# Tuning a nanobody against pseudouridine synthase

The target was a pseudouridine synthase, or possibly one domain of it, and the binder was a 116-residue nanobody. All structures and binding changes described here were computed from modelled interfaces, and none was measured.

Target sequence: MPHLRFRAVDPQTVQTLSKPLIDELKPLMDCPREDFTFEYIYSTFFHEGEVSSAYPFVEVLWFDRGQEVQDAVAKVVTSQVRGVIGEDVDVAVIFTALDAKGYYDNGEHY

Starting nanobody: QVQLVESGGGLVQPRGSLRLSCAASGFIDDIIYVSWYRQAPGKEREMVSTIYTSVSITNYSDSVKGRFTISRDNAKNTVYLHMNSLKPEDTAVYYCNALLLRGRPWGQGTQVTVSS

Predicted complex (target, then binder):
């Protein structure tokens, strides 16, 4: 943990980000490199009855570290995605704070 | 647009000290963090230290922990790298770099030479 889910980017973009984004986020999240997971999620988007271009949508599942760290993570993720796919791209980042007692690793919770 | 100008490099003896400056101008409110990097001849550019603008977080490479300190003067829009206990292996061109929501500008670099 943390676990990042990427929608509306191609899998090559997620692959490209999966190393440098750890370098950027590790000091903010204070966790080992092996704790990071980067997941590509295939999605089809619709708007007004048509298939739509969407915008990169990144969900961060994590154990909360406060608003200041959250803001910094959101900015870093936004900047790194733009660095790969374009500086003018809209990027959404959302956070899902996990409850330690609801997270089971090999059958045991934190 | 953000512009970065390094200064403070020079020739120094082993175990000496040096302070590098990175002065930022332009749309500086867009800066997420400032980093110092260095590149020795024949080596790849490597991160030295990072300071964030909106959180009290700094980061150091293992090779400089305990010897280098990064700090920021908001009134001067300047980031400093205080280098102490310098070793010949610290010889490199030192670059400052800023991460923005749009872009990652680099300074021109400043040479630090630690004599053997």
């Amino acid at each position: 943990m943390p676990h990042l889910r990427f929608r509306a980017v191609d899998p090559q973009t997620v692959q490209t980000l999966s190393k440098p984004l750890i370098d950027e986020l590790k000091p903010l999240m204070d966790c080992p490199r092996e704790d990071f997971t980067f997941e590509y999620i295939y999605s089809t988007f619709f708007h007004e009855g048509e298939v739509s271009s969407a915008y990169p949508f990144v969900e961060v599942l994590w154990f909360d570290r406060g608003q200041e760290v959250q803001d910094a993570v959101a900015k870093v993720v936004t900047s790194q995605v733009r660095g790969v796919i374009g500086e003018d791209v809209d990027v959404a980042v959302i956070f899902t704070a996990l409850d330690a007692k609801g997270y089971y690793d090999n059958g045991e919770h934190y | 647009q953000v512009q970065l100008v390094e200064s403070g490099g020079g020739l120094v003896q082993p175990r000496g000290s040096l302070r590098l400056s990175c002065a930022a101008s332009g749309f500086i409110d867009d800066i997420i963090y400032v980093s110092w990097y260095r590149q020795a001849p024949g080596k790849e550019r490597e991160m030295v230290s990072t300071i964030y603008t909106s959180v009290s977080i700094t980061n150091y490479s293992d090779s400089v922990k305990g010897r280098f300190t990064i700090s920021r003067d908001n009134a001067k829009n300047t980031v400093y790298l205080h280098m102490n206990s310098l070793k010949p292996e610290d010889t490199a061109v030192y670059y400052c770099n800023a991460l923005l929501l749009r872009g990652r500008p680099w300074g021109q670099g400043t040479q630090v030479t630690v004599s053997s």

Residues are numbered sequentially along each chain, without an antibody numbering scheme.

The starting design lay against a mostly helical surface. In CDR1, Ile32 rested on target Lys75, and Tyr33 both touched and hydrogen-bonded to target Glu24. In CDR2, Tyr52 hydrogen-bonded to the backbone of that glutamate and joined Ile57 on target Leu28, while Val55 met target Glu68 and Asn59 met target Pro27.

In CDR3, Leu99 leaned on target Ser79, and Leu101 on target Lys75 and Thr78. The backbones of Leu100, Leu101 and Gly103 hydrogen-bonded to target Ser79, Arg82 and Glu87, respectively. Arg102 formed a salt bridge with target Asp88 and sat near target Arg82, and Arg104 paired with target Glu24.

A script chose the substitutions. Each mutant was built from, and compared with, the best design so far, called the template.

## 1. Leu101Phe

Leu101Phe, in CDR3, was predicted to diminish binding sharply. The leucine had fitted against target Lys75 and Thr78, but the mutant could not be placed on the target with any confidence. A rigid ring may have been awkward here, though without a reliable structure that remained a guess.

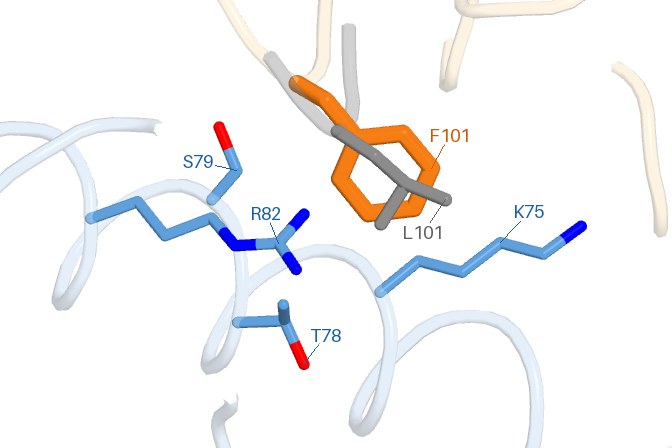
Leu101Phe beside target Lys75, Thr78, Ser79 and Arg82, with the old side chain gray, the new one orange and target residues blue. Only one of the repeated predictions is pictured each time, with dashes for its possible hydrogen bonds; some don't hold up in repeat predictions, and the text doesn't count them.

## 2. Tyr33Ser

With Tyr33Ser in CDR1, predicted affinity increased. The serine hardly reached target Glu24, giving up the tyrosine's packing and hydrogen bond. However, binder Tyr52 gained a further hydrogen bond to Glu24 and settled against target Pro27, and binder Arg102 came to rest on target Arg82.

Removing one bulky ring may have let another sit better, so a residue with good contacts of its own can still be in the way. This mutant became the template.

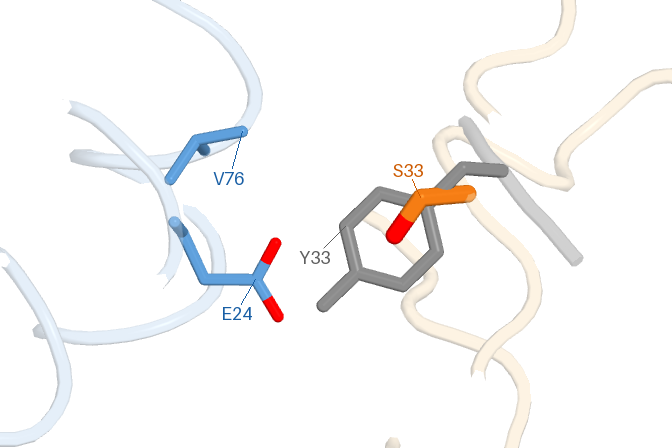
Tyr33Ser with target Glu24 and Val76.

## 3. Ser56Asn

Ser56Asn left predicted affinity essentially unchanged. Neither residue at this CDR2 position kept a steady contact with the target, so exchanging one small polar side chain for another probably had little to affect. The template kept its serine.

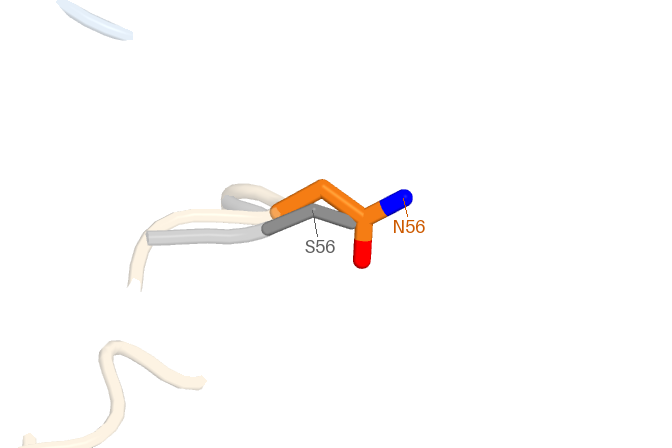
Ser56Asn, with no target residue near enough to be drawn.

## 4. Thr53Val

The Thr53Val mutant was expected to be a stronger binder. Neither threonine nor valine at this CDR2 position touched the target consistently. Next door, however, binder Tyr52 gained packing against target Glu24, while binder Leu99 lost a contact with target Val76.

Valine has nearly the shape of threonine, with a methyl in place of the hydroxyl. It may have helped indirectly, by adjusting how the loop presented Tyr52. The substitution was carried forward alongside Ser33.

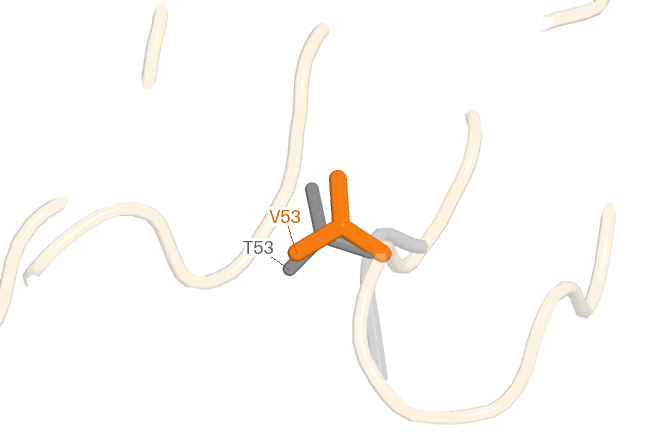
Thr53Val, with no target residue close enough to show.

## 5. Leu100Tyr

For Leu100Tyr in CDR3, the predicted effect was strongly negative. The leucine had engaged the target only through a backbone hydrogen bond to Ser79, and the tyrosine preserved it. The contacts therefore did not explain the loss, and the template stayed as it was.

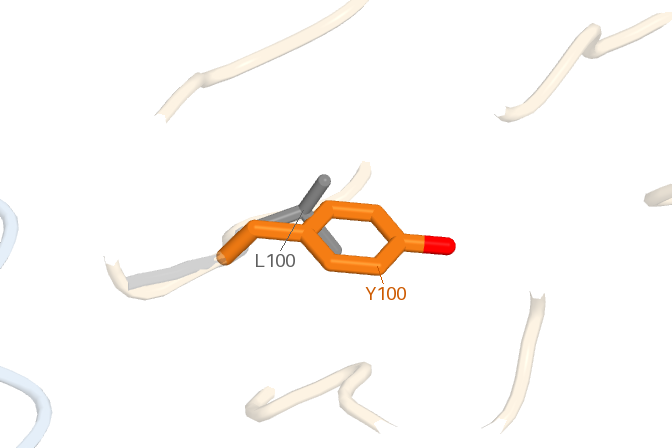
Leu100Tyr, with no target residue within drawing range.

## 6. Leu100Asp

Predicted affinity fell steeply with Leu100Asp. Again the backbone bond to target Ser79 survived, leaving no visible cause at the interface. Since both a large aromatic and a small acid fared badly, leucine may have been supporting the shape of CDR3 from within the nanobody. It was retained.

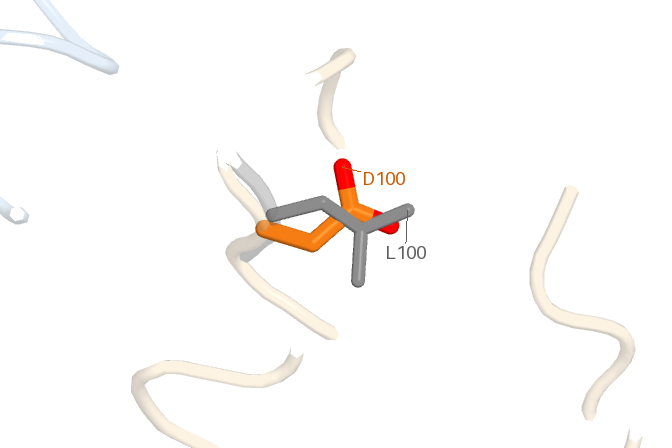
Leu100Asp, shown without target residues because none lay close enough.

## 7. Leu101Gly

Leu101Gly was expected to make a much weaker binder. Glycine kept the backbone hydrogen bond to target Arg82 but had no side chain to lay against target Lys75 and Thr78. The carbon stem of lysine and the methyl of threonine can offer a nonpolar surface despite their polar neighbours. Uncovering that surface, and perhaps loosening the loop, probably accounted for the drop.

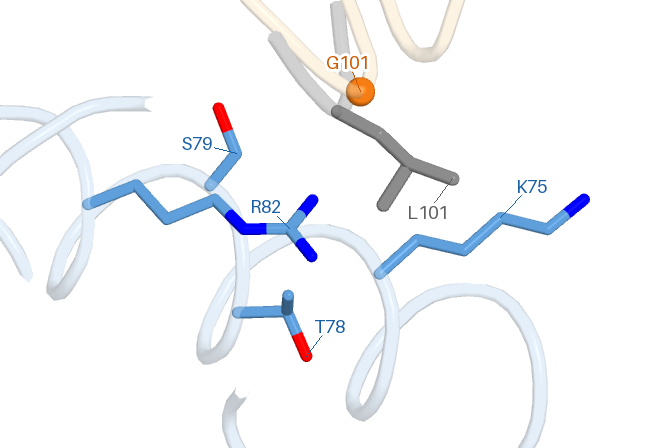
Leu101Gly near target Lys75, Thr78, Ser79 and Arg82.

## 8. Leu101Gln

Leu101Gln was predicted to diminish binding greatly. In place of leucine's packing and backbone bond, glutamine only grazed target Lys75, Thr78, Ser79, Arg82 and Glu87. Binder Arg102 also lost its salt bridge to target Asp88. Glutamine is roughly leucine's size, which suggested that a polar amide could not stand in for a hydrocarbon tip. Leucine stayed.

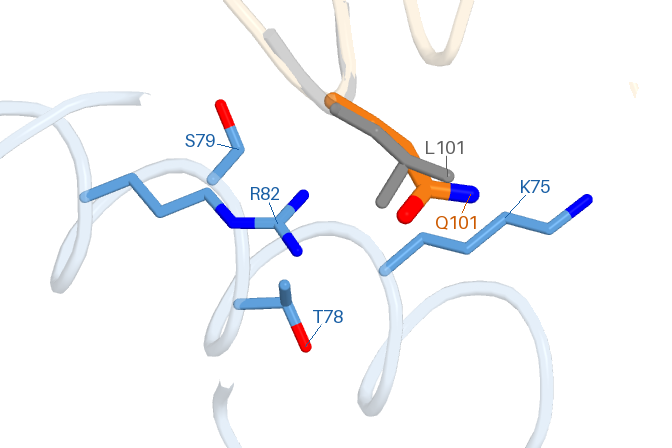
Leu101Gln with target Lys75, Thr78, Ser79 and Arg82.

## 9. Arg102Asn

Arg102Asn, in CDR3, was predicted to boost binding. The arginine had formed a salt bridge with target Asp88, but it also held a positive charge close to target Arg82. The neutral asparagine hydrogen-bonded to Arg82 and nestled against both it and target Glu87.

The salt bridge disappeared, as did the backbone bond from binder Leu101 to Arg82. Turning a repulsive neighbour into a hydrogen-bond partner apparently outweighed those losses. The template now carried Ser33, Val53 and Asn102.

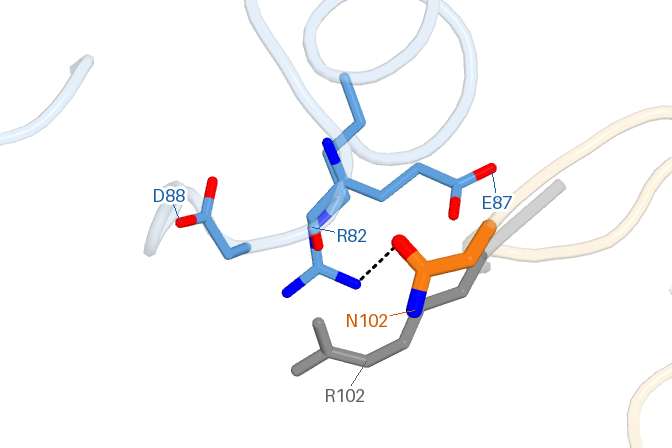
Arg102Asn among target Arg82, Glu87 and Asp88.

## 10. Leu99Phe

The predicted effect of Leu99Phe in CDR3 was large and negative. Leucine had rested on target Ser79, whereas phenylalanine also reached target Glu24, Val76 and Gln80. Touching more of the target did not mean fitting it better. The ring may have crowded the interface or shielded polar groups from water, and it was not adopted.

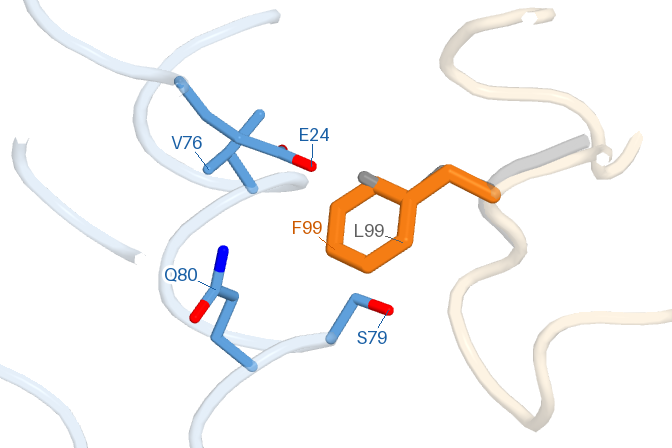
Leu99Phe with target Glu24, Val76, Ser79 and Gln80.

## 11. Leu101Asp

With Leu101Asp, predicted affinity decreased sharply. Aspartate lost the packing on target Lys75 and Thr78 and merely brushed target Ser79 and Arg82. Binder Asn102 also lost its hydrogen bond to Arg82. An acid might seem well matched to a nearby lysine and arginine, but no salt bridge formed, consistent with this spot favoring nonpolar contact.

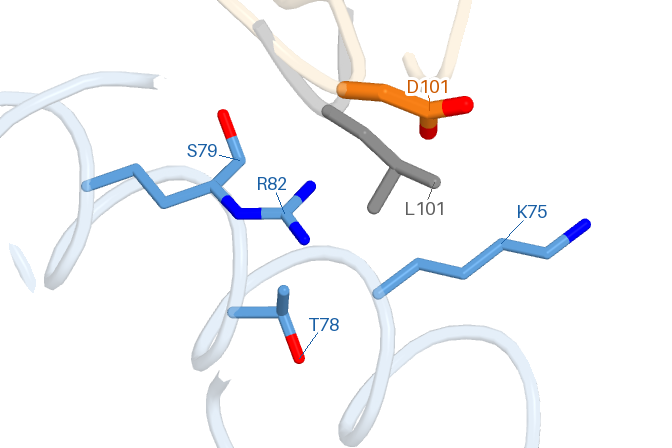
Leu101Asp beside target Lys75, Thr78, Ser79 and Arg82.

## 12. Tyr52Val

The Tyr52Val mutant, altered in CDR2, was expected to bind far more weakly. Tyrosine had covered target Glu24, Pro27 and Leu28 while hydrogen-bonding to the glutamate, including its backbone. Valine kept only the contact with Leu28, and binder Ile57 lost its own hold on that residue.

Binder Ser33 picked up a hydrogen bond to Glu24, and binder Leu99 regained target Val76. These gains evidently could not replace a broad ring tipped with a hydroxyl, so Tyr52 remained.

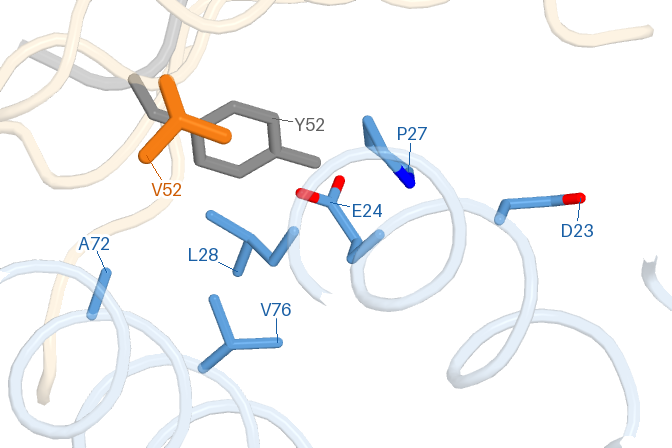
Tyr52Val with target Asp23, Glu24, Pro27, Leu28, Ala72 and Val76.

## 13. Leu101Val

Leu101Val lowered predicted affinity. Valine still lay against target Lys75 and now touched target Arg82, but it no longer reached target Thr78. Staying hydrophobic may explain why it cost less than glycine, glutamine or aspartate, although the shorter side chain seemed a poorer fit than leucine. The template was unchanged.

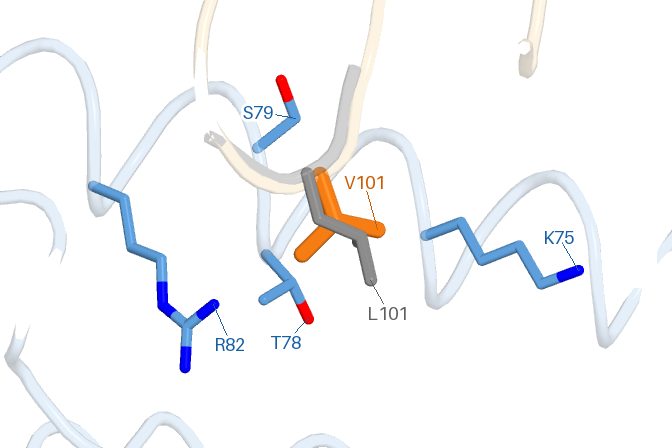
Leu101Val near target Lys75, Thr78, Ser79 and Arg82.

## 14. Ser33Tyr

Ser33Tyr, which restored the original CDR1 residue, was predicted to diminish binding substantially. Where serine had scarcely touched target Glu24, tyrosine recovered its packing and hydrogen bond. In exchange, binder Tyr52 lost its added hydrogen bond to Glu24 and its contact with target Pro27.

This mirrored the second mutant on a newer template, strengthening the inference that the two tyrosines competed around Glu24. Serine was kept.

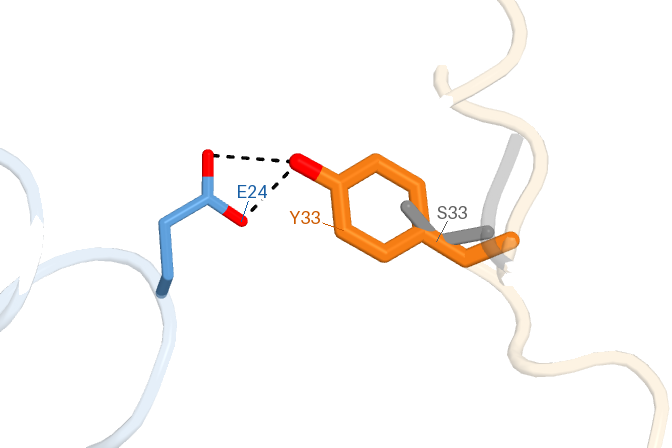
Ser33Tyr next to target Glu24.

## 15. Leu101Tyr

For Leu101Tyr, the predicted effect was negative. Tyrosine held on to target Lys75 but not Thr78, and binder Asn102 lost its hydrogen bond to target Arg82. A new contact between binder Val55 and target Ala72 did not make up the difference.

The ring probably matched this surface less well than leucine, which stayed. Phenylalanine had fared worse, but on an earlier template, so the gap could not be assigned to the hydroxyl.

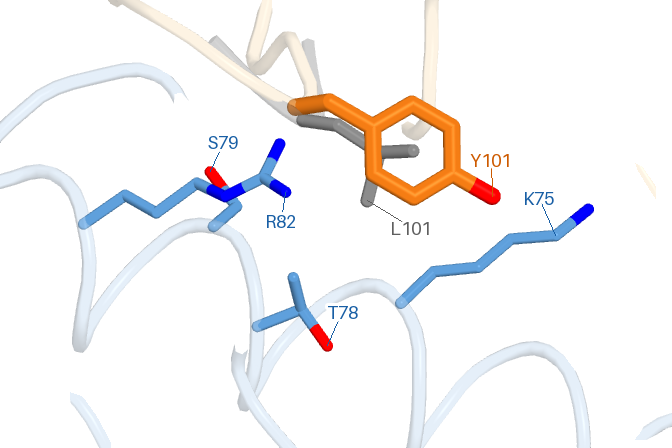
Leu101Tyr with target Lys75, Thr78, Ser79 and Arg82.

## 16. Arg104Pro

Predicted affinity dropped steeply with Arg104Pro in CDR3. The arginine had formed a salt bridge with target Glu24, while proline made no lasting target contact. Proline also restricts the backbone, so the lost charge pair and a distorted loop could both have contributed. Arginine was retained.

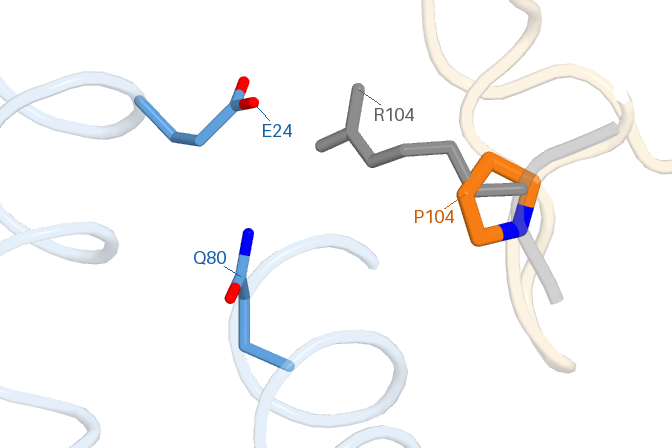
Arg104Pro with target Glu24 and Gln80.

## The resulting design

The best design came from the ninth mutant and carried Tyr33Ser/Thr53Val/Arg102Asn. It was expected to be a much stronger binder than the starting nanobody, and its interface was modelled with confidence.

Final nanobody: QVQLVESGGGLVQPRGSLRLSCAASGFIDDIISVSWYRQAPGKEREMVSTIYVSVSITNYSDSVKGRFTISRDNAKNTVYLHMNSLKPEDTAVYYCNALLLNGRPWGQGTQVTVSS

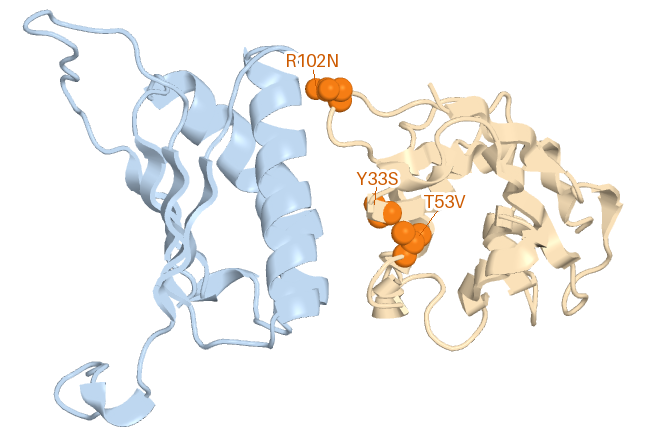
The whole final complex, with the target pale blue, the binder pale orange and the side chains that differ from the start as orange spheres.

## What this target wants from a binder

Around target Glu24, Pro27 and Leu28, the predictions favored a tyrosine at binder position 52, supplying both a packing surface and hydrogen bonds. It did best with a small serine at position 33 and a nonpolar valine at 53. Arginine at 104 added a complementary charge for Glu24. Binder Ile32, Val55, Ile57 and Asn59 also made contact, but their preferences went untested.

Along target Lys75, Thr78 and Ser79, the predictions favored leucines at binder positions 99, 100 and 101. Leu101 outperformed every smaller, polar, charged or aromatic replacement tried, and Leu100 mattered even though only its backbone engaged the target. Beside target Arg82, a neutral hydrogen-bonding residue such as asparagine suited position 102.

The modelled results argued against aromatic rings at binder positions 33 and 99 to 101, aspartate at 100 or 101, a trimmed side chain at 52, proline at 104, and a positive charge close to target Arg82.